Designing a minibinder against a Tsr3 domain protein

The target was a 16S/18S rRNA aminocarboxypropyltransferase Tsr3 C-terminal domain-containing protein from a Planctomycetota bacterium: MISPVTIIRSVKERKERCTIWPLRQHPLVHVAGYPFKNKPEVGQATLLWTEGPPLSAADSGRPLLLLDASWRRALAMRVHFPGLECRSLQGIKTAYPRTSRYGTDPEDGLATVEALYAACRILGLPTEGLLDHYLWAGDFLAANGWKQSGVQKTPVDVE

The starting binder had 82 residues: SFFSEADEELFREIFYELREAFRDALALRGLSDPNDPRYQRLFRLFDEGFDRAREEARRSGVSSLEEALARFGRMLSEILRQ

Predicted starting complex, target first:
């Protein structure tokens, strides 16, 4: 079985600072540790990367692969997934408050969960639950002009 | 065609990251003794494969870096399946 979304996470990164670690139980997402004991099968996935054509609805139907690591570690991880088409995210604003340690993180400085959410919106994948544990979800959605998911409208039976 | 000093540095950094990860992956599989002939053989295969990828990139220029690493990545996947 190939998950709709696979995220490779370096086991050297602190789980407390990892924006996608809470998603390991999400039905659309498979989180795998690097280095691999068993390399996850990703099929003909689209690799979300800092360079490449913009991700678009035409990429729908292919699995999505994200690499949650510093740029250099992501390059090393990428060696294990040769031949995948890369797509980039453009025009999406981050709300993640971080100081760059060793250069720009993937996807124009987006936190991994922000990149995942934006990609799912573009690909038409469900976004429910993706931001549930993201502290800056409200700021992120507002910065991009998006409505918060999960907001319930209480019915008022008035004509 | 010869890639720049920056390209050589990038290859060196990728090499060290991959080699450290490979060592850790072998340890997860119960192979961590540097005196074990299997350990030594696997690291020889790793080093030779990476050198081939680097040489291919050097001959073909920076635009082939991804392709050279892709061939190495396929070989690396086979090694780790053992």
């Amino acid at each position: 079985m190939i998950s709709p979304v696979t995220i490779i996470r370096s086991v050297k990164e602190r789980k407390e600072r990892c924006t996608i670690w809470p998603l390991r139980q999400h039905p659309l997402v498979h989180v795998a540790g690097y280095p691999f004991k068993n390399k996850p099968e990703v099929g003909q996935a689209t690799l979300l990367w800092t360079e490449g054509p913009p991700l678009s609805a035409a990429d729908s139907g292919r699995p999505l692969l994200l690499l949650d690591a510093s740029w250099r570690r992501a390059l090393a991880m990428r060696v294990h997934f040769p031949g995948l088409e890369c797509r980039s995210l453009q025009g999406i604003k981050t709300a993640y408050p971080r100081t760059s340690r060793y250069g720009t993180d993937p996807e124009d400085g987006l936190a991994t969960v922000e990149a995942l959410y934006a990609a799912c919106r573009i690909l038409g994948l469900p976004t429910e639950g993706l931001l549930d544990h993201y502290l800056w979800a409200g700021d992120f959605l507002a910065a991009n002009g998006w409505k918060q998911s999960g907001v319930q409208k209480t019915p008022v039976d008035v004509e | 065609s010869f890639f720049s000093e920056a390209d050589e540095e990038l290859f060196r950094e990728i090499f060290y990251e991959l080699r450290e990860a490979f060592r850790d992956a072998l340890a997860l599989r119960g192979l961590s003794d540097p005196n074990d002939p299997r350990y030594q053989r696997l690291f020889r295969l790793f080093d030779e494969g990476f050198d081939r990828a680097r040489e291919e990139a050097r001959r073909s220029g920076v635009s082939s870096l991804e392709e050279a690493l892709a061939r190495f990545g396929r070989m690396l996947s086979e090694i780790l399946r053992q």

The site centred on the target's helical stretch from Trp71 to His80, which mixed hydrophobic side chains with arginines. Around it lay Tyr34 on a strand and loop residues including Lys12, Pro35 to Lys37, and Pro82. The binder faced it with helices 1 and 3.

All structures and binding outcomes here were computed, not measured. Each round altered the incumbent, the best design so far.

Round 1. A21D replaced a helix 1 alanine resting on target Tyr34, and R74Y a helix 3 arginine grazing Pro82. The prediction was that binding strengthened greatly, and both were kept. Asp21 formed salt bridges with target Lys12 and Arg73, hydrogen-bonded to Tyr34 and packed against Tyr34 and Pro35, while Tyr74 settled against Pro82. Either substitution could have contributed.

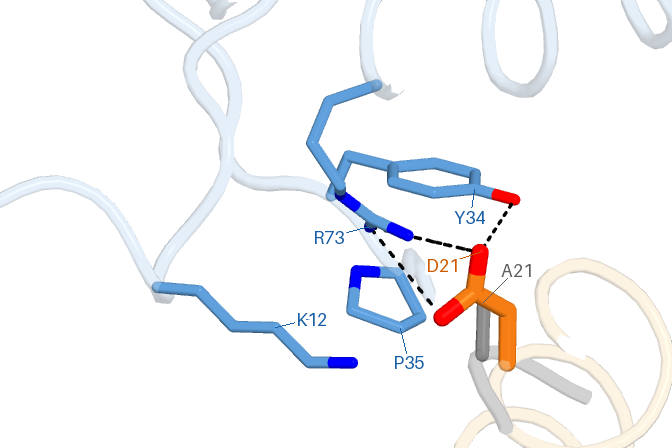
A21D (old side chain gray, new orange) with target Lys12, Tyr34, Pro35 and Arg73 (blue). Throughout, dashed lines are the polar contacts of just the one model drawn; only those that persist from model to model count as bonds in the text.

Round 2. The binder was changed by E13R, at a glutamate paired with target Arg72, and L69E, at a leucine against Leu75 and Val79. Severe predicted impairment followed, with no reliable docking arrangement. Charge repulsion at Arg72 and a carboxylate on a hydrophobic patch were both plausible causes.

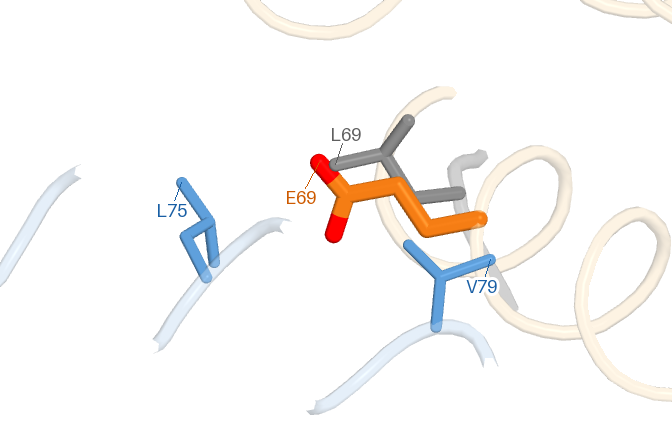
L69E overlaid on the incumbent's pose, with target Leu75 and Val79.

Round 3. D21S swapped out the aspartate linking target Lys12, Arg73 and Tyr34. It was likely a major setback. Ser21 still touched Tyr34 but made neither the hydrogen bond nor the salt bridges, suggesting that a small polar group could not replace the carboxylate.

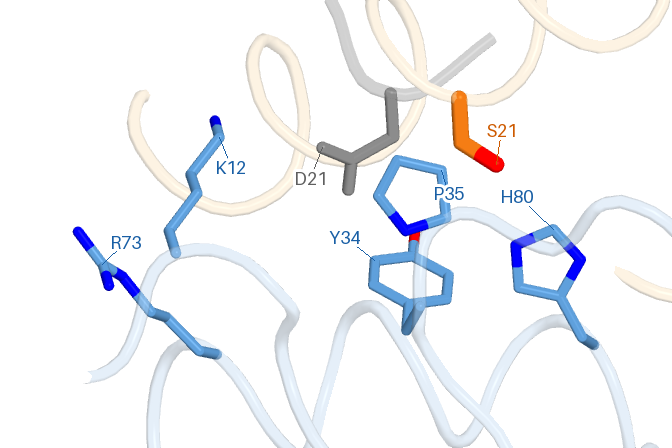
D21S with target Lys12, Tyr34, Pro35, Arg73 and His80.

Round 4. I14T and L18M modified helix 1, where Ile14 touched target Leu75 and Ala76, and Leu18 touched Ala76 and Val79. Predicted affinity fell sharply. Met18 kept the leucine's partners, but Thr14 scarcely reached Leu75. Lost packing may have been responsible, though neither substitution was tested alone.

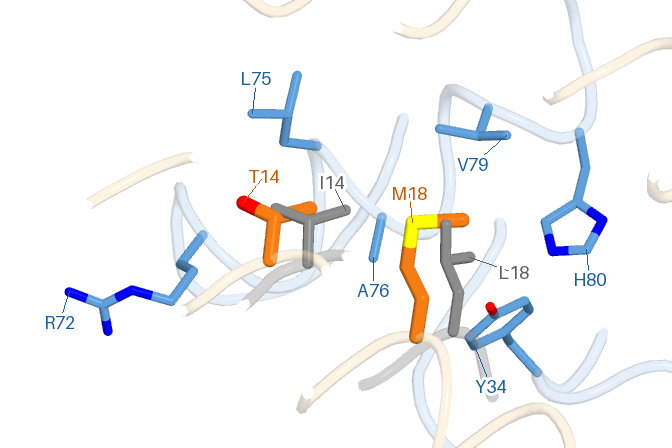
I14T and L18M with target Arg72, Leu75, Ala76 and Val79.

Round 5. Y74D replaced the tyrosine lying against target Pro82. Modelled binding deteriorated greatly versus the incumbent. Asp74 only brushed the proline, so the broad aromatic ring had probably supplied useful packing.

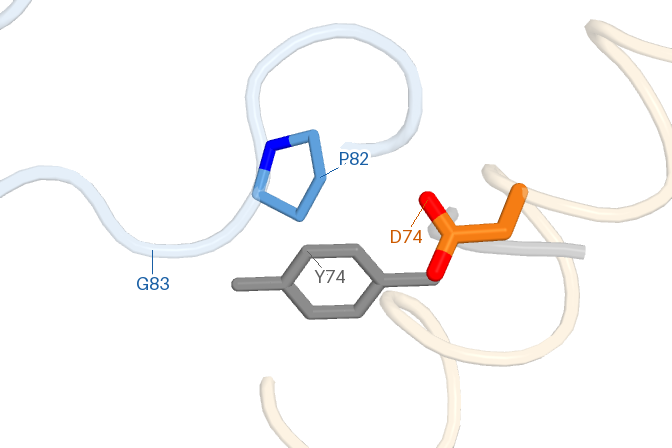
Y74D with target Pro82 and Gly83.

Round 6. D21Q altered the aspartate engaging target Lys12, Tyr34 and Arg73, and D24Y an aspartate against Pro35. Relative to the incumbent, this made a far poorer predicted binder. Gln21 shifted to Pro35, Phe36 and His80, hydrogen-bonding to the Phe36 backbone, while Tyr24 lay against Phe36 and Lys37. These contacts apparently could not offset losing Asp21's polar links.

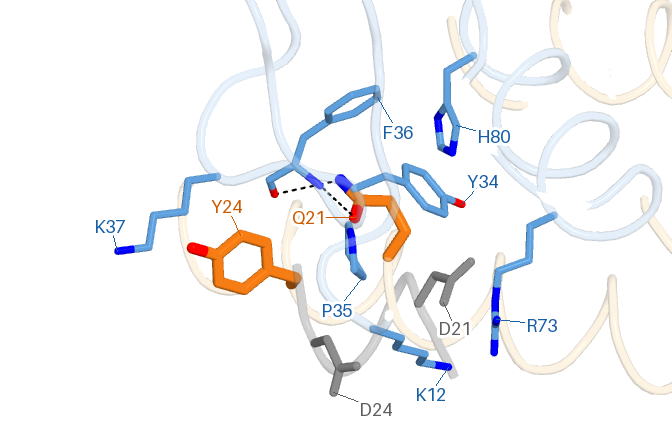
D21Q and D24Y with target Lys12, Tyr34, Pro35, Phe36, Lys37, Arg73 and His80.

Round 7. A70I enlarged a helix 3 alanine that grazed target Pro82. The prediction was weaker binding. Ile70 packed against the proline, but helix 1 lost contacts, including Asp21's salt bridge to target Lys12. The branched side chain may have nudged the binder out of position.

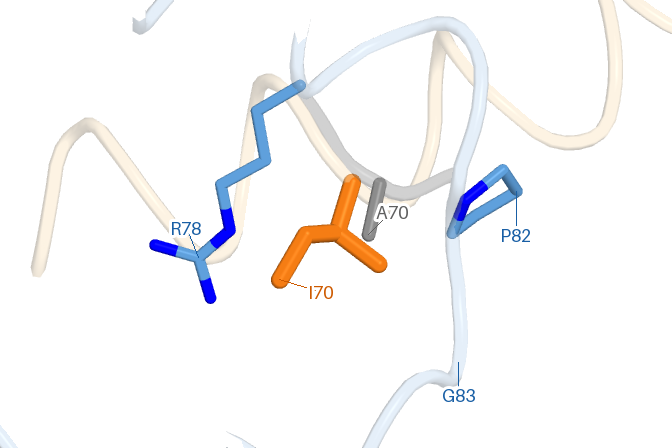
A70I with target Arg78, Pro82 and Gly83.

Round 8. The binder was changed by L65F, at a helix 3 leucine just reaching target Leu75, and Y74I, at the tyrosine on Pro82. A large predicted impairment followed. Phe65 found no stable partner, while Ile74 still packed against Pro82. The contacts did not reveal which mattered more.

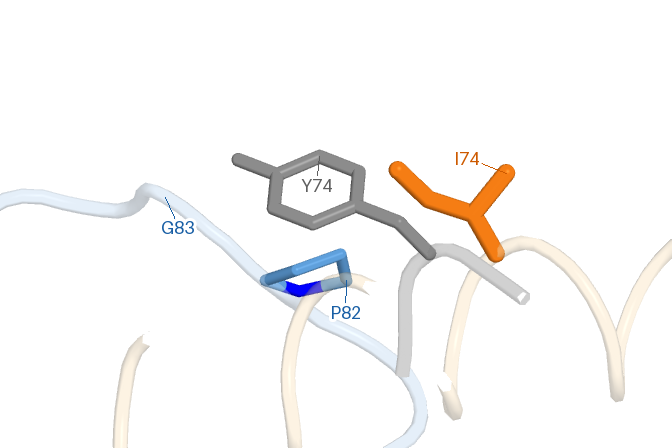
Y74I with target Pro82 and Gly83.

Round 9. A70Q revisited the alanine at the edge of target Pro82. It was likely a wash, and the incumbent stayed. Gln70 packed against Pro82 and hydrogen-bonded to the Gly83 backbone. Its flexibility may have made it easier to accommodate than isoleucine.

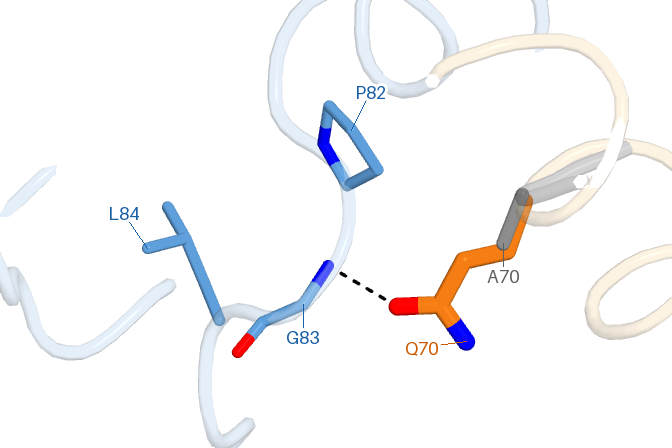
A70Q with target Pro82, Gly83 and Leu84.

Round 10. I14Q modified the isoleucine on target Leu75 and Ala76, and A25S a helix 1 alanine skimming Pro35 and Phe36. Predicted affinity rose, and both were carried forward. Gln14 still packed against Leu75 and hydrogen-bonded to the Arg72 backbone, while Ser25 bonded to the Phe36 backbone. Together these bonds plausibly explained the gain, which came despite Asp21 losing its salt bridge to target Lys12.

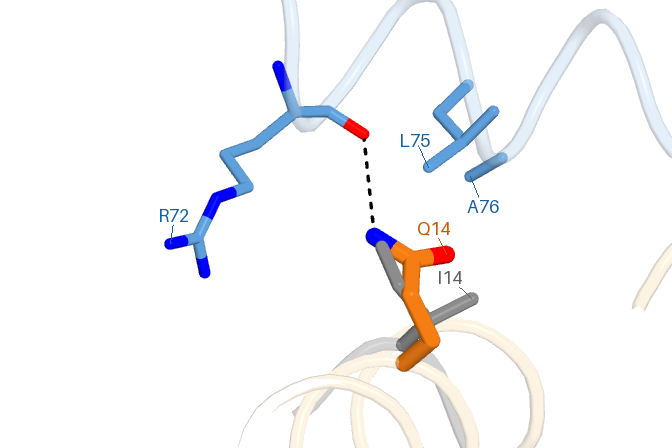
I14Q with target Arg72, Leu75 and Ala76.

Round 11. D21K reversed the charge facing target Tyr34 and Arg73, while Y74T shrank the side chain on Pro82. Modelled binding deteriorated steeply, and no dependable pose emerged. Lysine probably repelled Arg73, and threonine offered less surface to the proline.

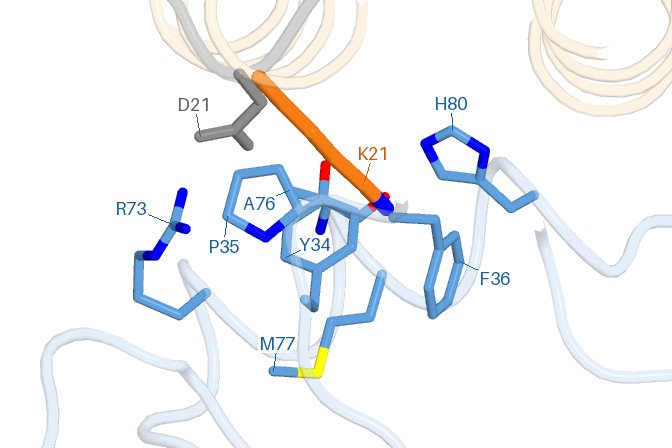
D21K overlaid on the incumbent's pose, with target Tyr34, Pro35, Phe36 and Arg73.

Round 12. D21E lengthened the acid beside target Tyr34 and Arg73. With it came E66K, at a helix 3 glutamate that touched Arg78 and sat near the like-charged Glu51. The pair made a much poorer predicted binder than the incumbent, with no trustworthy placement to show why.

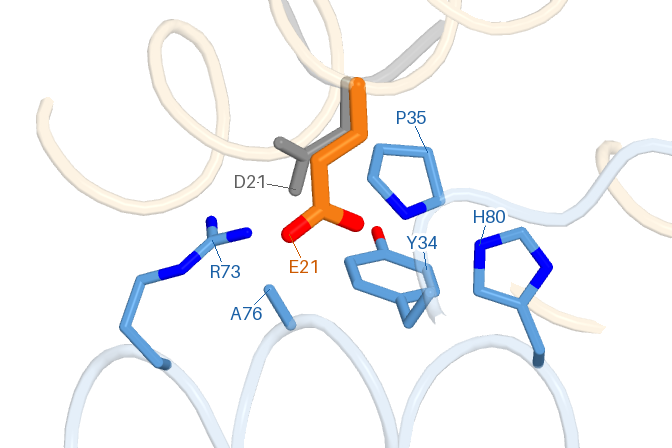
D21E overlaid on the incumbent's pose, with target Tyr34, Pro35 and Arg73.

Round 13. D21E was tried alone, again replacing the aspartate bonded to target Tyr34 and Arg73. The prediction was much weaker binding, without a reliable pose. The charge was unchanged, so the extra methylene probably misplaced the carboxylate. This substitution could account for the previous round, leaving E66K's effect unknown.

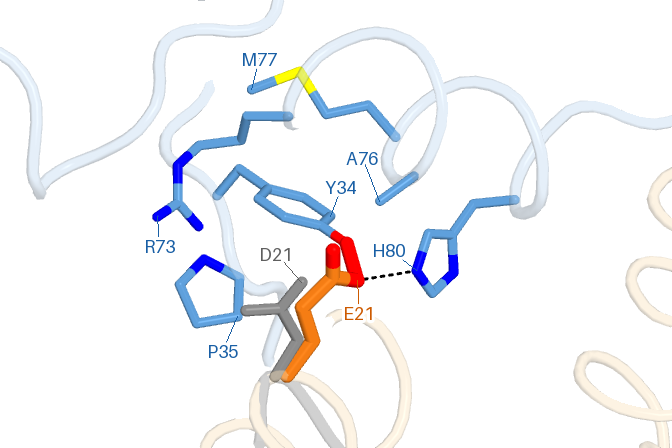
D21E alone, with target Tyr34, Pro35, Arg73, Ala76 and His80.

Round 14. The binder was changed by L65I, at a leucine now packed against target Leu75. Predicted enhancement followed, and this became the incumbent. Ile65 touched Trp71 as well as Leu75, suggesting that its branching fitted this hydrophobic patch better.

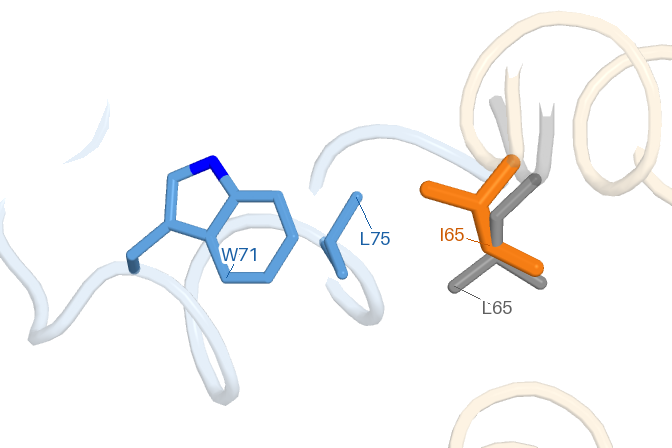
L65I with target Trp71 and Leu75.

Round 15. L80M replaced a helix 3 leucine in faint contact with target His80. It likely made little difference and was not kept. Met80 merely brushed target Phe36 and Lys37, apparently trading one marginal contact for another.

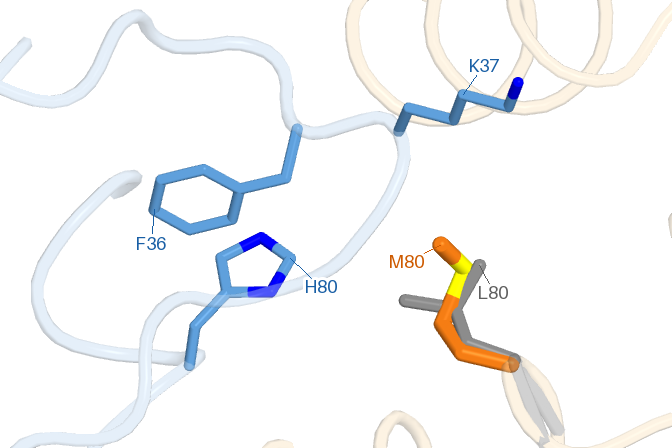
L80M with target Phe36, Lys37 and His80.

Round 16. D21A restored the original alanine in place of the aspartate engaging target Tyr34, Pro35 and Arg73. Predicted affinity fell drastically, and the model could not place the binder with confidence. Even with the other substitutions present, the interface seemed to depend on that carboxylate.

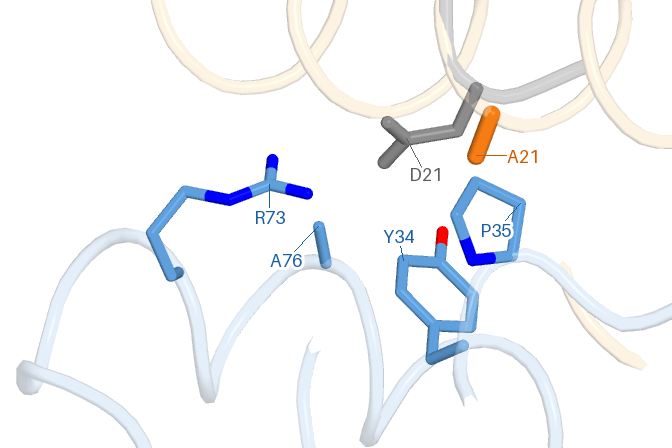
D21A overlaid on the incumbent's pose, with target Tyr34, Pro35, Arg73 and Ala76.

The best design came from round 14 and carried I14Q, A21D, A25S, L65I and R74Y. It was predicted to bind far better than the start, with a confidently modelled interface.

Its sequence was: SFFSEADEELFREQFYELREDFRDSLALRGLSDPNDPRYQRLFRLFDEGFDRAREEARRSGVSSIEEALARFGYMLSEILRQ

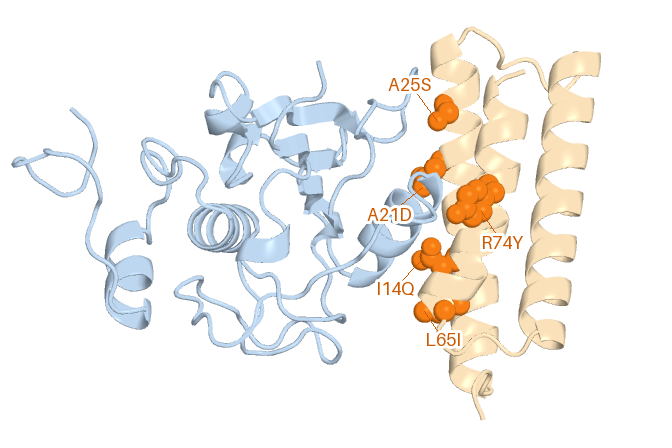
The final complex, with the target pale blue, the binder pale orange and side chains differing from the start as orange spheres.

Above all, the predictions favored aspartate at binder position 21, a short acid able to engage target Tyr34 and Arg73 together. Serine, alanine and even glutamate fared far worse there. They also favored Tyr74 against the target's Pro82 and Ile65 against its Trp71 and Leu75. Gln14 and Ser25, introduced only as a pair, added hydrogen bonds to the target backbone.

Around these, the binder's Leu10, Leu18 and Leu69 covered the hydrophobic face of the target helix, while its Glu13 and Glu17 paired with target Arg72 and Arg73. That pattern suggested keeping nonpolar side chains over the face and acids opposite those arginines. The predictions argued against aspartate at binder position 74, isoleucine at 70 and, less certainly because they came in pairs, charge reversal at 13, an acid at 69, threonine at 14 and phenylalanine at 65.